Recognition of the bacterial iron transport protein FeoA by a designed minibinder

The target is ferrous iron transport protein A (FeoA), a small bacterial protein associated with ferrous iron uptake. The structures and binding outcomes below are all computed, and none was measured. Each mutant is compared with the template, the best design so far.

Target sequence: MKMQNEKCQIPLTMVGEGERVKLCGVNAGRCLQCRLASMGLVAGAEIQVVRNSFRGPFVVKVGNCRLILGRGVTHKIMVE
Starting binder sequence: SRLERNVEILKKKGVKVDVSYDEEDKVFFFNITFEGKKMSLILDEKDMKEVFKELGIEVKNGEVSLELVKKYPIKILGVHFEPIEILAQ

Co-folded model of the target and the binder:
Amino acid sequence: MKMQNEKCQIPLTMVGEGERVKLCGVNAGRCLQCRLASMGLVAGAEIQVVRNSFRGPFVVKVGNCRLILGRGVTHKIMVE
Amino acid sequence: SRLERNVEILKKKGVKVDVSYDEEDKVFFFNITFEGKKMSLILDEKDMKEVFKELGIEVKNGEVSLELVKKYPIKILGVHFEPIEILAQ
Repeated sequence: MKMQNEKCQIPLTMVGEGERVKLCGVNAGRCLQCRLASMGLVAGAEIQVVRNSFRGPFVVKVGNCRLILGRGVTHKIMVE
Repeated sequence: SRLERNVEILKKKGVKVDVSYDEEDKVFFFNITFEGKKMSLILDEKDMKEVFKELGIEVKNGEVSLELVKKYPIKILGVHFEPIEILAQ
């Protein structure tokens, strides 16, 4: 029997409150990628999900910064 | 547009709002500053109404309501915003 040890990548939208994940990549155009990078959202960055209420804002912490992301944006952010 | 009207109301209350739009991904970038405190938001149009409600800025029938929505206090965002009184009435 063979077990596969591959990294699981999920959209940030699926991460629960209080969890910490690492950013793998951003599936977006250059402008959005650059804006996110300027806020510290680069590959390998640790993201802590501060708030993920089902219908409310998605709030994350990256370094010393907190930012509010629309759920359409969190779908573009892949994490592990 | 409604966004422009809402931004003008916030500016009148001393809230600095810097907005830009990315056509490729169809998202808005908001940088909000009030008395030296900063908040950054990245939203598409579908999310704007709900998020502004959480910030204590309620939109009703295309008008801005500045009542504070207590369910999601602004303090948990790491930025303190005082309640903003209604200007659109």

The starting binder, of 89 residues, lays its third strand along a target strand, where the backbones of binder Ser40 and Ile42 hydrogen-bond with target Ile68 and Gly70. To one side, binder Asp25 forms a salt bridge with target Lys76, and Phe29 lies against target Leu32 and Arg35. To the other, binder helix 2 approaches target Pro57 and the loop around Gly70. This design is the first template.

1. The first mutant carries L43P and Y72R. Binder Leu43, on strand 3, lightly touches target Leu69 and Gly70; Tyr72, in a loop, has no lasting contact. In comparison to the template, the mutant shows a predicted loss of affinity, and the template stays. Its modelled placement is too uncertain for contacts to be compared. Proline cannot offer a backbone N-H and often disrupts strands, which may contribute, but the pair does not isolate it.

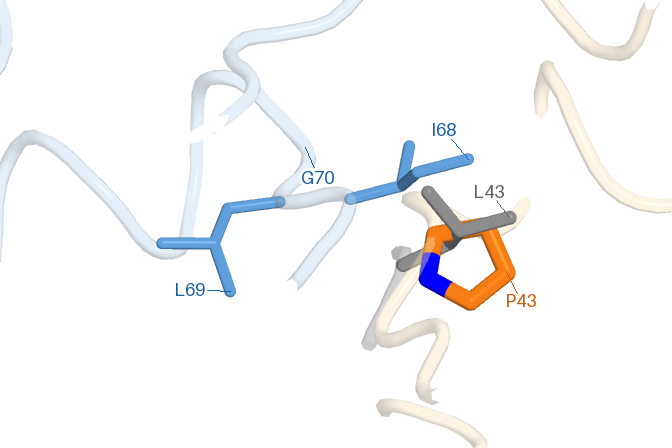
L43P in the binder, with target Ile68, Leu69 and Gly70; the old side chain is gray, the new one orange and the target blue. The close-ups each come from a single predicted structure, whose polar contacts are dashed; the text follows the consensus of the predictions, so the two can differ.

2. The next mutations, K38E and S40A, also lie on strand 3. Lys38 makes no lasting contact, while the backbone of Ser40 pairs with target Ile68. Introducing both into the binder is predicted to increase its affinity greatly, and the mutant becomes the template. The binder shifts: Ala40 now pairs through its backbone with both Arg66 and Ile68, and Glu38 grazes Cys65 and Arg66. Binder Glu85 gains a salt bridge with Arg51, though Asp47 loses its hydrogen bonds to the backbone of Arg71 and Gly72. The fuller strand pairing may help, but the two mutations are not separated.

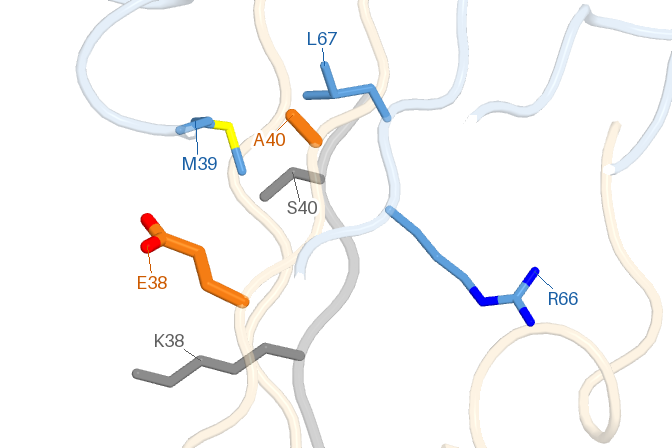
K38E and S40A in the binder, with target Met39, Arg66 and Leu67.

3. A40K is combined with F81D. Ala40 pairs with target Arg66 and Ile68 through its backbone; Phe81, on helix 4, lies against Arg51, Pro57 and Ile68. Double mutation A40K/F81D in the binder: predicted to weaken binding to the target, so the template is kept. Lys40 reaches Cys65 and Leu67 but keeps only the backbone pairing with Ile68, and Asp81 merely grazes Arg66. Losing a broad aromatic surface at position 81 is a likely cost, though A40K may share the blame.

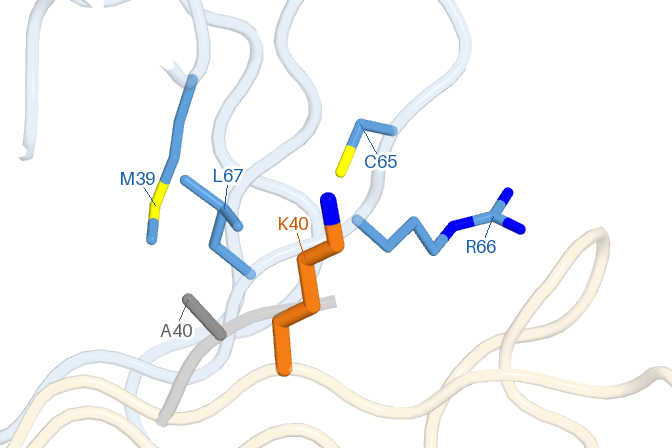
A40K in the binder, with target Met39, Cys65, Arg66 and Leu67.

4. D25E and H80F come together. Asp25, in a loop, touches target Ala28 and Leu32, hydrogen-bonds to the backbone of Gly29 and forms a salt bridge with Lys76. His80, on helix 4, rests on Pro57. The mutant's affinity probably rises far above the template's, and it becomes the new template. Glu25 keeps every contact of Asp25, and Phe80 still covers Pro57. Elsewhere, binder Phe29 gains Met39, while Glu85 loses its salt bridge with Arg51. Phenylalanine, less polar than histidine, may suit the proline better, but the contacts do not explain so large a gain.

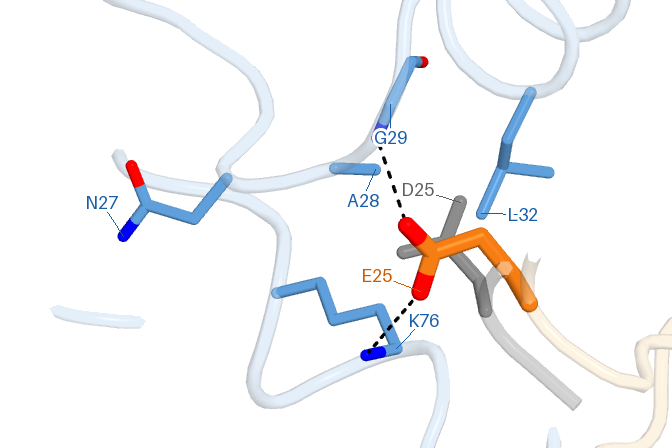
D25E in the binder, with target Asn27, Ala28, Gly29, Leu32 and Lys76.

5. E25I is paired with L87I. Glu25 holds the salt bridge with target Lys76 and the hydrogen bond to Gly29. Leu87, on helix 4, covers Val59, Lys61, Arg66, Leu67 and Ile68, and its backbone hydrogen-bonds to Arg66. For this binder, the pair is predicted to hinder binding severely; the template is unchanged. Ile25 still touches Ala28, Leu32 and Lys76, but without the salt bridge or hydrogen bond. Ile87 keeps its backbone bond and most of its neighbors. An uncharged side chain cannot pair with Lys76, a likely part of the loss.

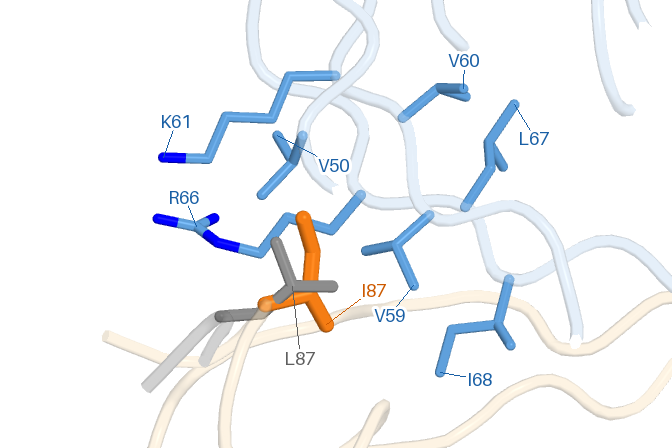
L87I in the binder, with target Val50, Val59, Val60, Lys61, Arg66, Leu67 and Ile68.

6. L41F and E82A follow. Leu41, on strand 3, rests against target Ile68; Glu82, on helix 4, forms a salt bridge with Arg51. In comparison to the template, this mutant shows a predicted loss of affinity and is set aside. Phe41 still meets Ile68, while Ala82 only brushes Arg51. Binder Asp22 gains a hydrogen bond to the backbone of Leu32, and Asp44 loses Gly72. The larger ring at position 41 may fit less easily, but the contacts do not settle which mutation matters.

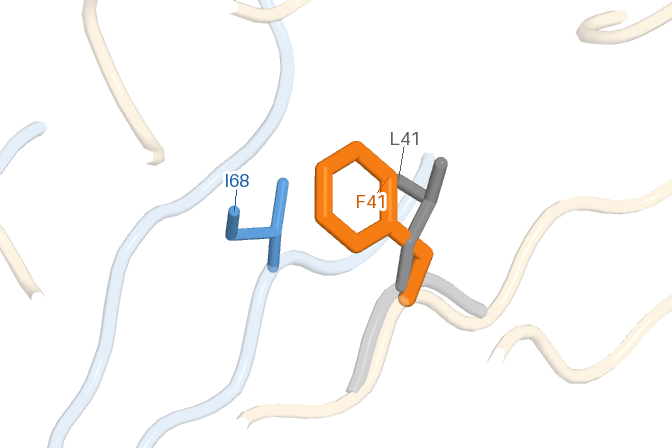
L41F in the binder, with target Ile68.

7. D44K is tested with E82D. Asp44, on strand 3, sits against target Gly72, and Glu82 bridges to Arg51. Introducing these mutations into the binder is predicted to decrease its affinity greatly, so the template remains. Lys44 still touches Gly72 but now lies near Lys76, another positive charge. Asp82 has no lasting contact, although binder Glu85 takes over the salt bridge with Arg51. Asp47 also loses Gly70. Repulsion between Lys44 and Lys76 is a plausible cause.

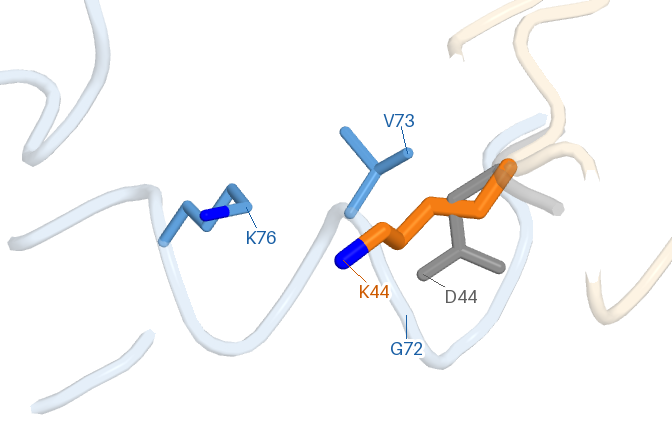
D44K in the binder, with target Gly72, Val73 and Lys76.

8. D44S accompanies E82K. The original residues are again Asp44, against target Gly72, and Glu82, bridged to Arg51. Double mutation D44S/E82K in the binder: predicted to leave binding about as it is, and the template is retained. Ser44 keeps its contact with Gly72, while Lys82 lies near the like-charged Arg51. Binder Asp22 and Asp47 gain hydrogen bonds to the backbone of Leu32 and Gly72, respectively. These may offset the lost salt bridge.

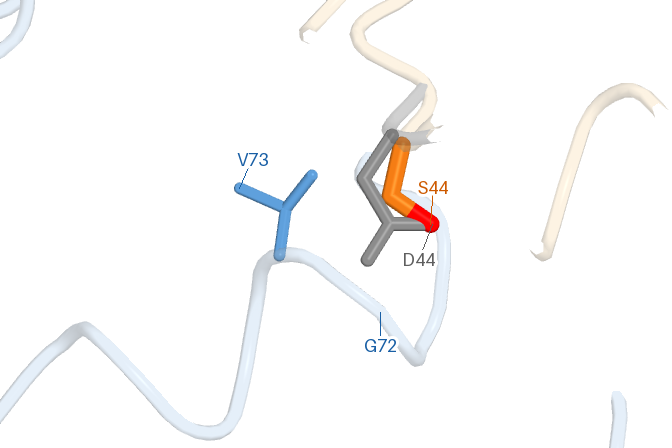
D44S in the binder, with target Gly72 and Val73.

9. I42V and D47E are introduced together. Ile42, on strand 3, touches target Met39, Leu69 and Val73, and its backbone pairs with Ile68 and Gly70. Asp47, on helix 2, lies against Gly70. The mutant's affinity probably stays about level with the template's, which is not replaced. Val42 gives up Met39 but keeps its other contacts. Glu47 still meets Gly70 and adds hydrogen bonds to the backbone of Arg71 and Gly72. Valine is smaller but equally nonpolar, which may be why the change is tolerated.

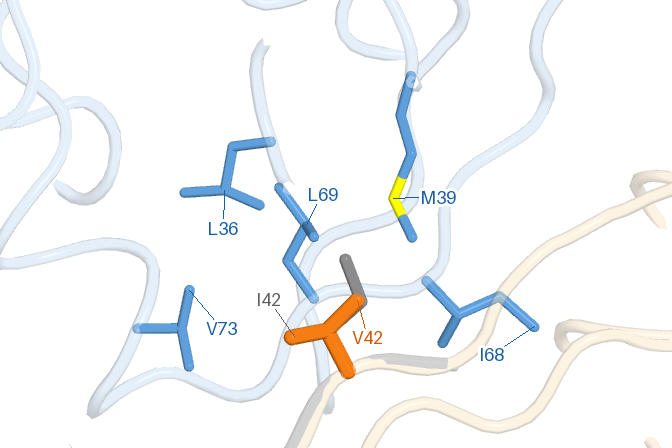
I42V in the binder, with target Leu36, Met39, Ile68, Leu69 and Val73.

10. A40D and I86Y form the next pair. Ala40 touches target Met39 and pairs through its backbone with Arg66 and Ile68; Ile86, on helix 4, grazes Val50 and Arg51. For this binder, the pair is predicted to be nearly binding-neutral, and the template stands. Asp40 adds Leu67 and keeps the backbone pairing, while Tyr86 makes firmer contact with Val50 and Arg51. In exchange, binder Leu87 loses Lys61 and its backbone bond to Arg66. The gains and losses may roughly cancel.

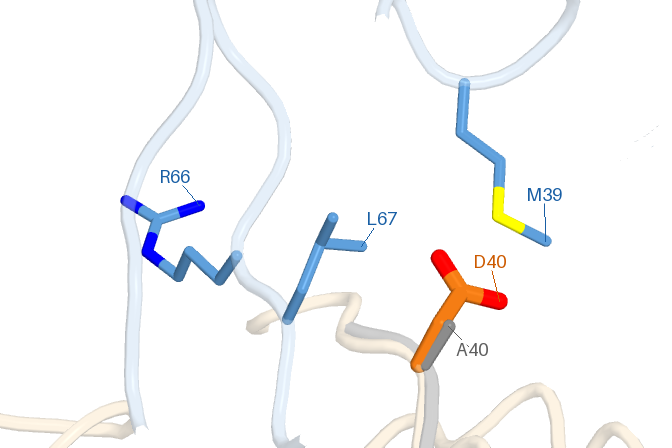
A40D in the binder, with target Met39, Arg66 and Leu67.

11. Y21V is joined by L87A. Tyr21, on strand 1, lightly touches target Arg35; Leu87 covers Val59, Lys61, Arg66, Leu67 and Ile68, with a backbone hydrogen bond to Arg66. In comparison to the template, the mutant shows a predicted gain in affinity, and it becomes the template. Val21 has no lasting contact. Ala87 keeps only Ile68 and the backbone bond. Elsewhere, binder Asp22 engages Leu32, including its backbone, and Phe29 reaches Leu36. That added nonpolar contact may help, but neither mutation can be credited alone.

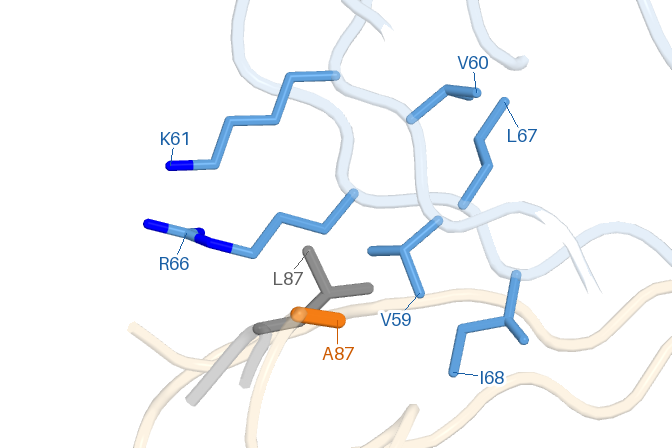
L87A in the binder, with target Val59, Val60, Lys61, Arg66, Leu67 and Ile68.

12. A40V is combined with A87Q. Ala40 touches target Met39 and pairs with Arg66 and Ile68; Ala87 meets Ile68 and hydrogen-bonds to Arg66 through its backbone. Introducing both into the binder is predicted to decrease its affinity greatly, so the template is kept. Val40 retains its contacts and adds Leu67, but Gln87 loses all lasting contact. Binder Pro83 also leaves Ile68. A larger, polar side chain at position 87 probably suits nonpolar Ile68 poorly.

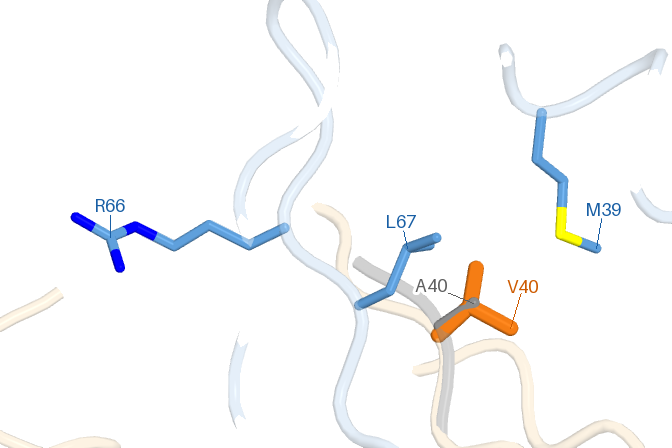
A40V in the binder, with target Met39, Arg66 and Leu67.

13. E38W and A40N return to strand 3. Glu38 grazes target Arg66, while Ala40 touches Met39 and pairs with Arg66 and Ile68. Double mutation E38W/A40N in the binder: predicted to leave binding about as it is, with no new template. Trp38 still only grazes Arg66, and Asn40 keeps all of Ala40's contacts. Since the pairing at position 40 runs through the backbone, its side chain may matter less.

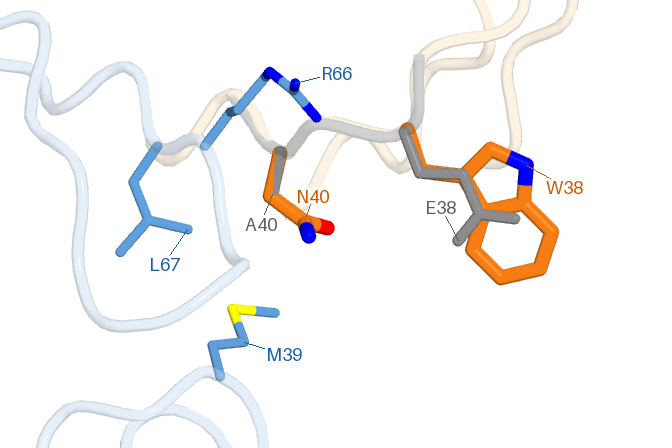
E38W and A40N in the binder, with target Met39, Arg66 and Leu67.

14. K37R and I84L are tried together. Lys37, on strand 3, lies against target Arg66 despite their like charges; Ile84, on helix 4, meets Ile68. The mutant's affinity probably stays about level with the template's, which remains in place. Arg37 and Leu84 reproduce the old contacts. Both mutations preserve charge or nonpolar character, which fits the small effect.

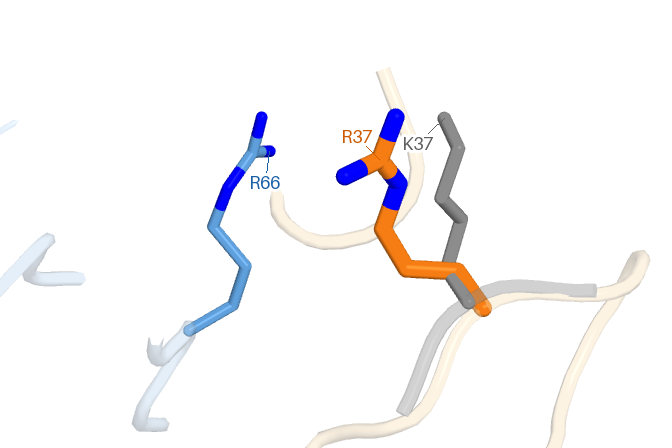
K37R in the binder, with target Arg66.

15. I42M is introduced with L43A. Ile42 touches target Leu69 and Val73 and pairs with Ile68 and Gly70; Leu43 lightly meets Gly70 and Val73. For this binder, the pair is predicted to hinder binding severely, and the template is unchanged. Met42 keeps the old contacts and adds Leu36, Met39 and Leu67, while Ala43 still makes light contact. However, binder Asp22 loses Leu32 and Phe29 loses Leu36. The longer methionine may disturb these neighbors, so extra contacts need not mean better predicted binding.

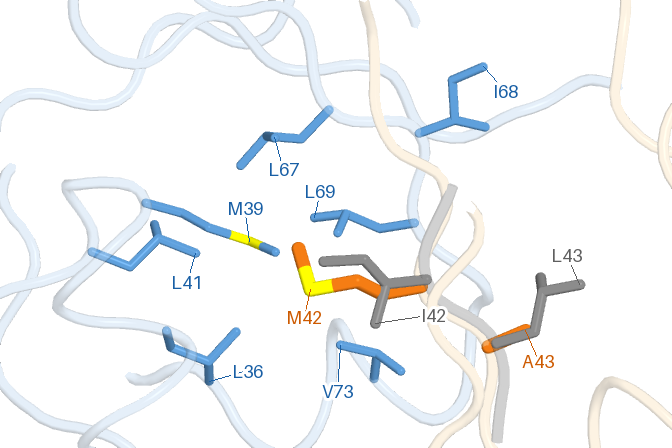
I42M and L43A in the binder, with target Leu36, Met39, Leu41, Leu67, Ile68, Leu69 and Val73.

16. F29D is paired with A40F. Phe29, on strand 2, covers target Leu32, Arg35, Leu36 and Met39; Ala40 touches Met39 and pairs with Arg66 and Ile68. In comparison to the template, the mutant shows a predicted loss of affinity and is not carried forward. Asp29 gains a salt bridge with Arg35 but leaves the three nonpolar residues. Phe40 keeps its pairing and adds Cys65 and Leu67. A charged side chain probably suits the nonpolar patch poorly.

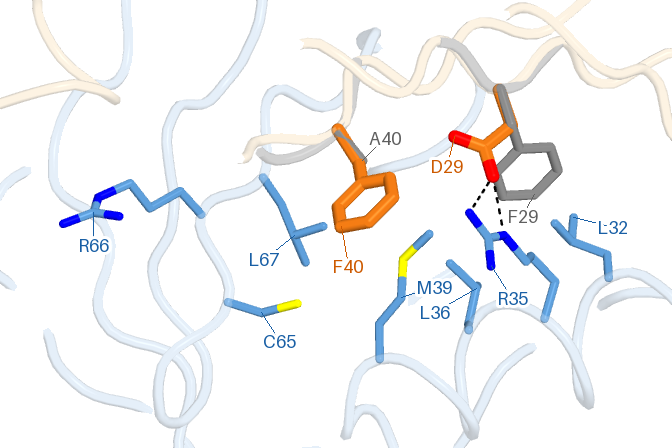
F29D and A40F in the binder, with target Leu32, Arg35, Leu36, Met39, Cys65, Arg66 and Leu67.

17. D47N is combined with E82K. Asp47 lies against target Gly70, and Glu82 forms the salt bridge with Arg51. Introducing both into the binder is predicted to leave its affinity about unchanged, and the template stays. Asn47 lightly touches Gly70, Arg71 and Gly72, while Lys82 grazes Arg51. Binder Ile42 gains Met39. Asparagine remains polar and similar in size to aspartate, which may explain why position 47 tolerates it.

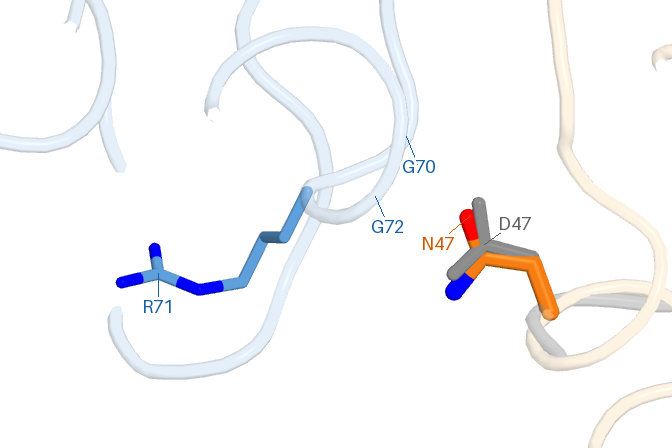
D47N in the binder, with target Gly70, Arg71 and Gly72.

18. E82W accompanies A87Y. Glu82 bridges to target Arg51; Ala87 meets Ile68 and hydrogen-bonds to Arg66 through its backbone. Double mutation E82W/A87Y in the binder: predicted to weaken binding greatly, leaving the template in place. Trp82 reaches Gly56 and Pro57, but Tyr87 has no lasting contact, and binder Phe80 loses Pro57. The bulk of tyrosine may not fit where alanine sat, though E82W could also contribute.

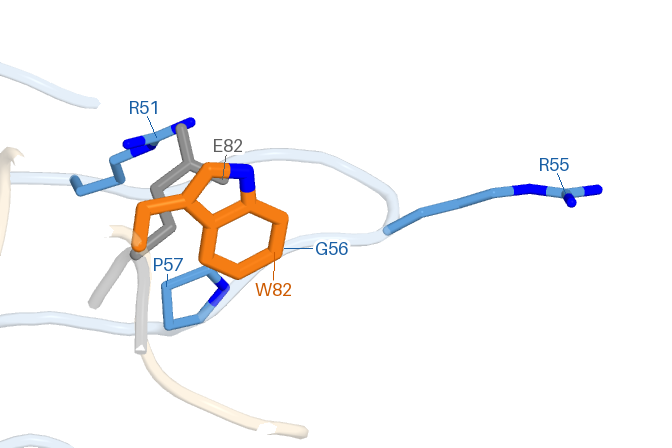
E82W in the binder, with target Arg51, Arg55, Gly56 and Pro57.

The overall best is the mutant from paragraph 11. It carries Y21V, D25E, K38E, S40A, H80F and L87A, and its predicted affinity is far above that of the starting design.

Final binder sequence: SRLERNVEILKKKGVKVDVSVDEEEKVFFFNITFEGKEMALILDEKDMKEVFKELGIEVKNGEVSLELVKKYPIKILGVFFEPIEIAAQ

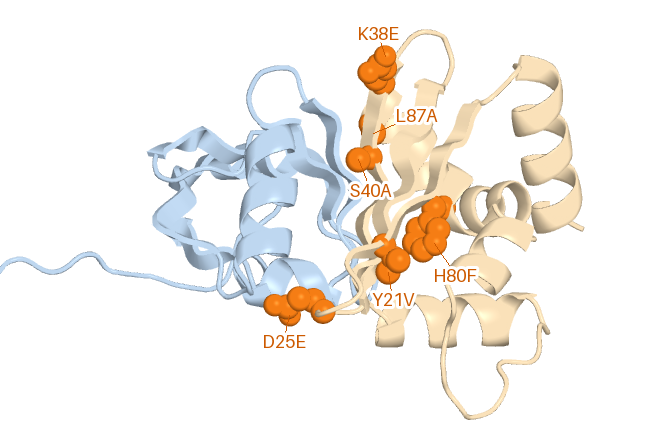
The whole final complex, with the target pale blue, the binder pale orange and the side chains that differ from the start shown as orange spheres.

What this target wants from a binder, as far as the predictions show, is a strand paired with its own strand at Arg66, Ile68 and Gly70, flanked by well-placed charge and nonpolar cover. Binder positions 40 and 42 supply the pairing. Position 40 accepts several side chains while its backbone bonds hold, and position 42 favors isoleucine or valine over methionine, with the doubt that L43A accompanied the latter.

Position 25 favors an acid facing Lys76, and position 44 should avoid a positive charge near that same lysine. Position 29 favors an aromatic side chain over Leu32, Leu36 and Met39. On helix 4, phenylalanine at positions 80 and 81 suits the surface around Pro57, and position 87 favors a small alanine that keeps its backbone bond to Arg66; glutamine and tyrosine there both accompany large predicted losses. The salt bridge from position 82 to Arg51 seems dispensable, since lysine is tolerated there twice. Because every mutant carries two mutations, these preferences remain inferences, best tested one mutation at a time.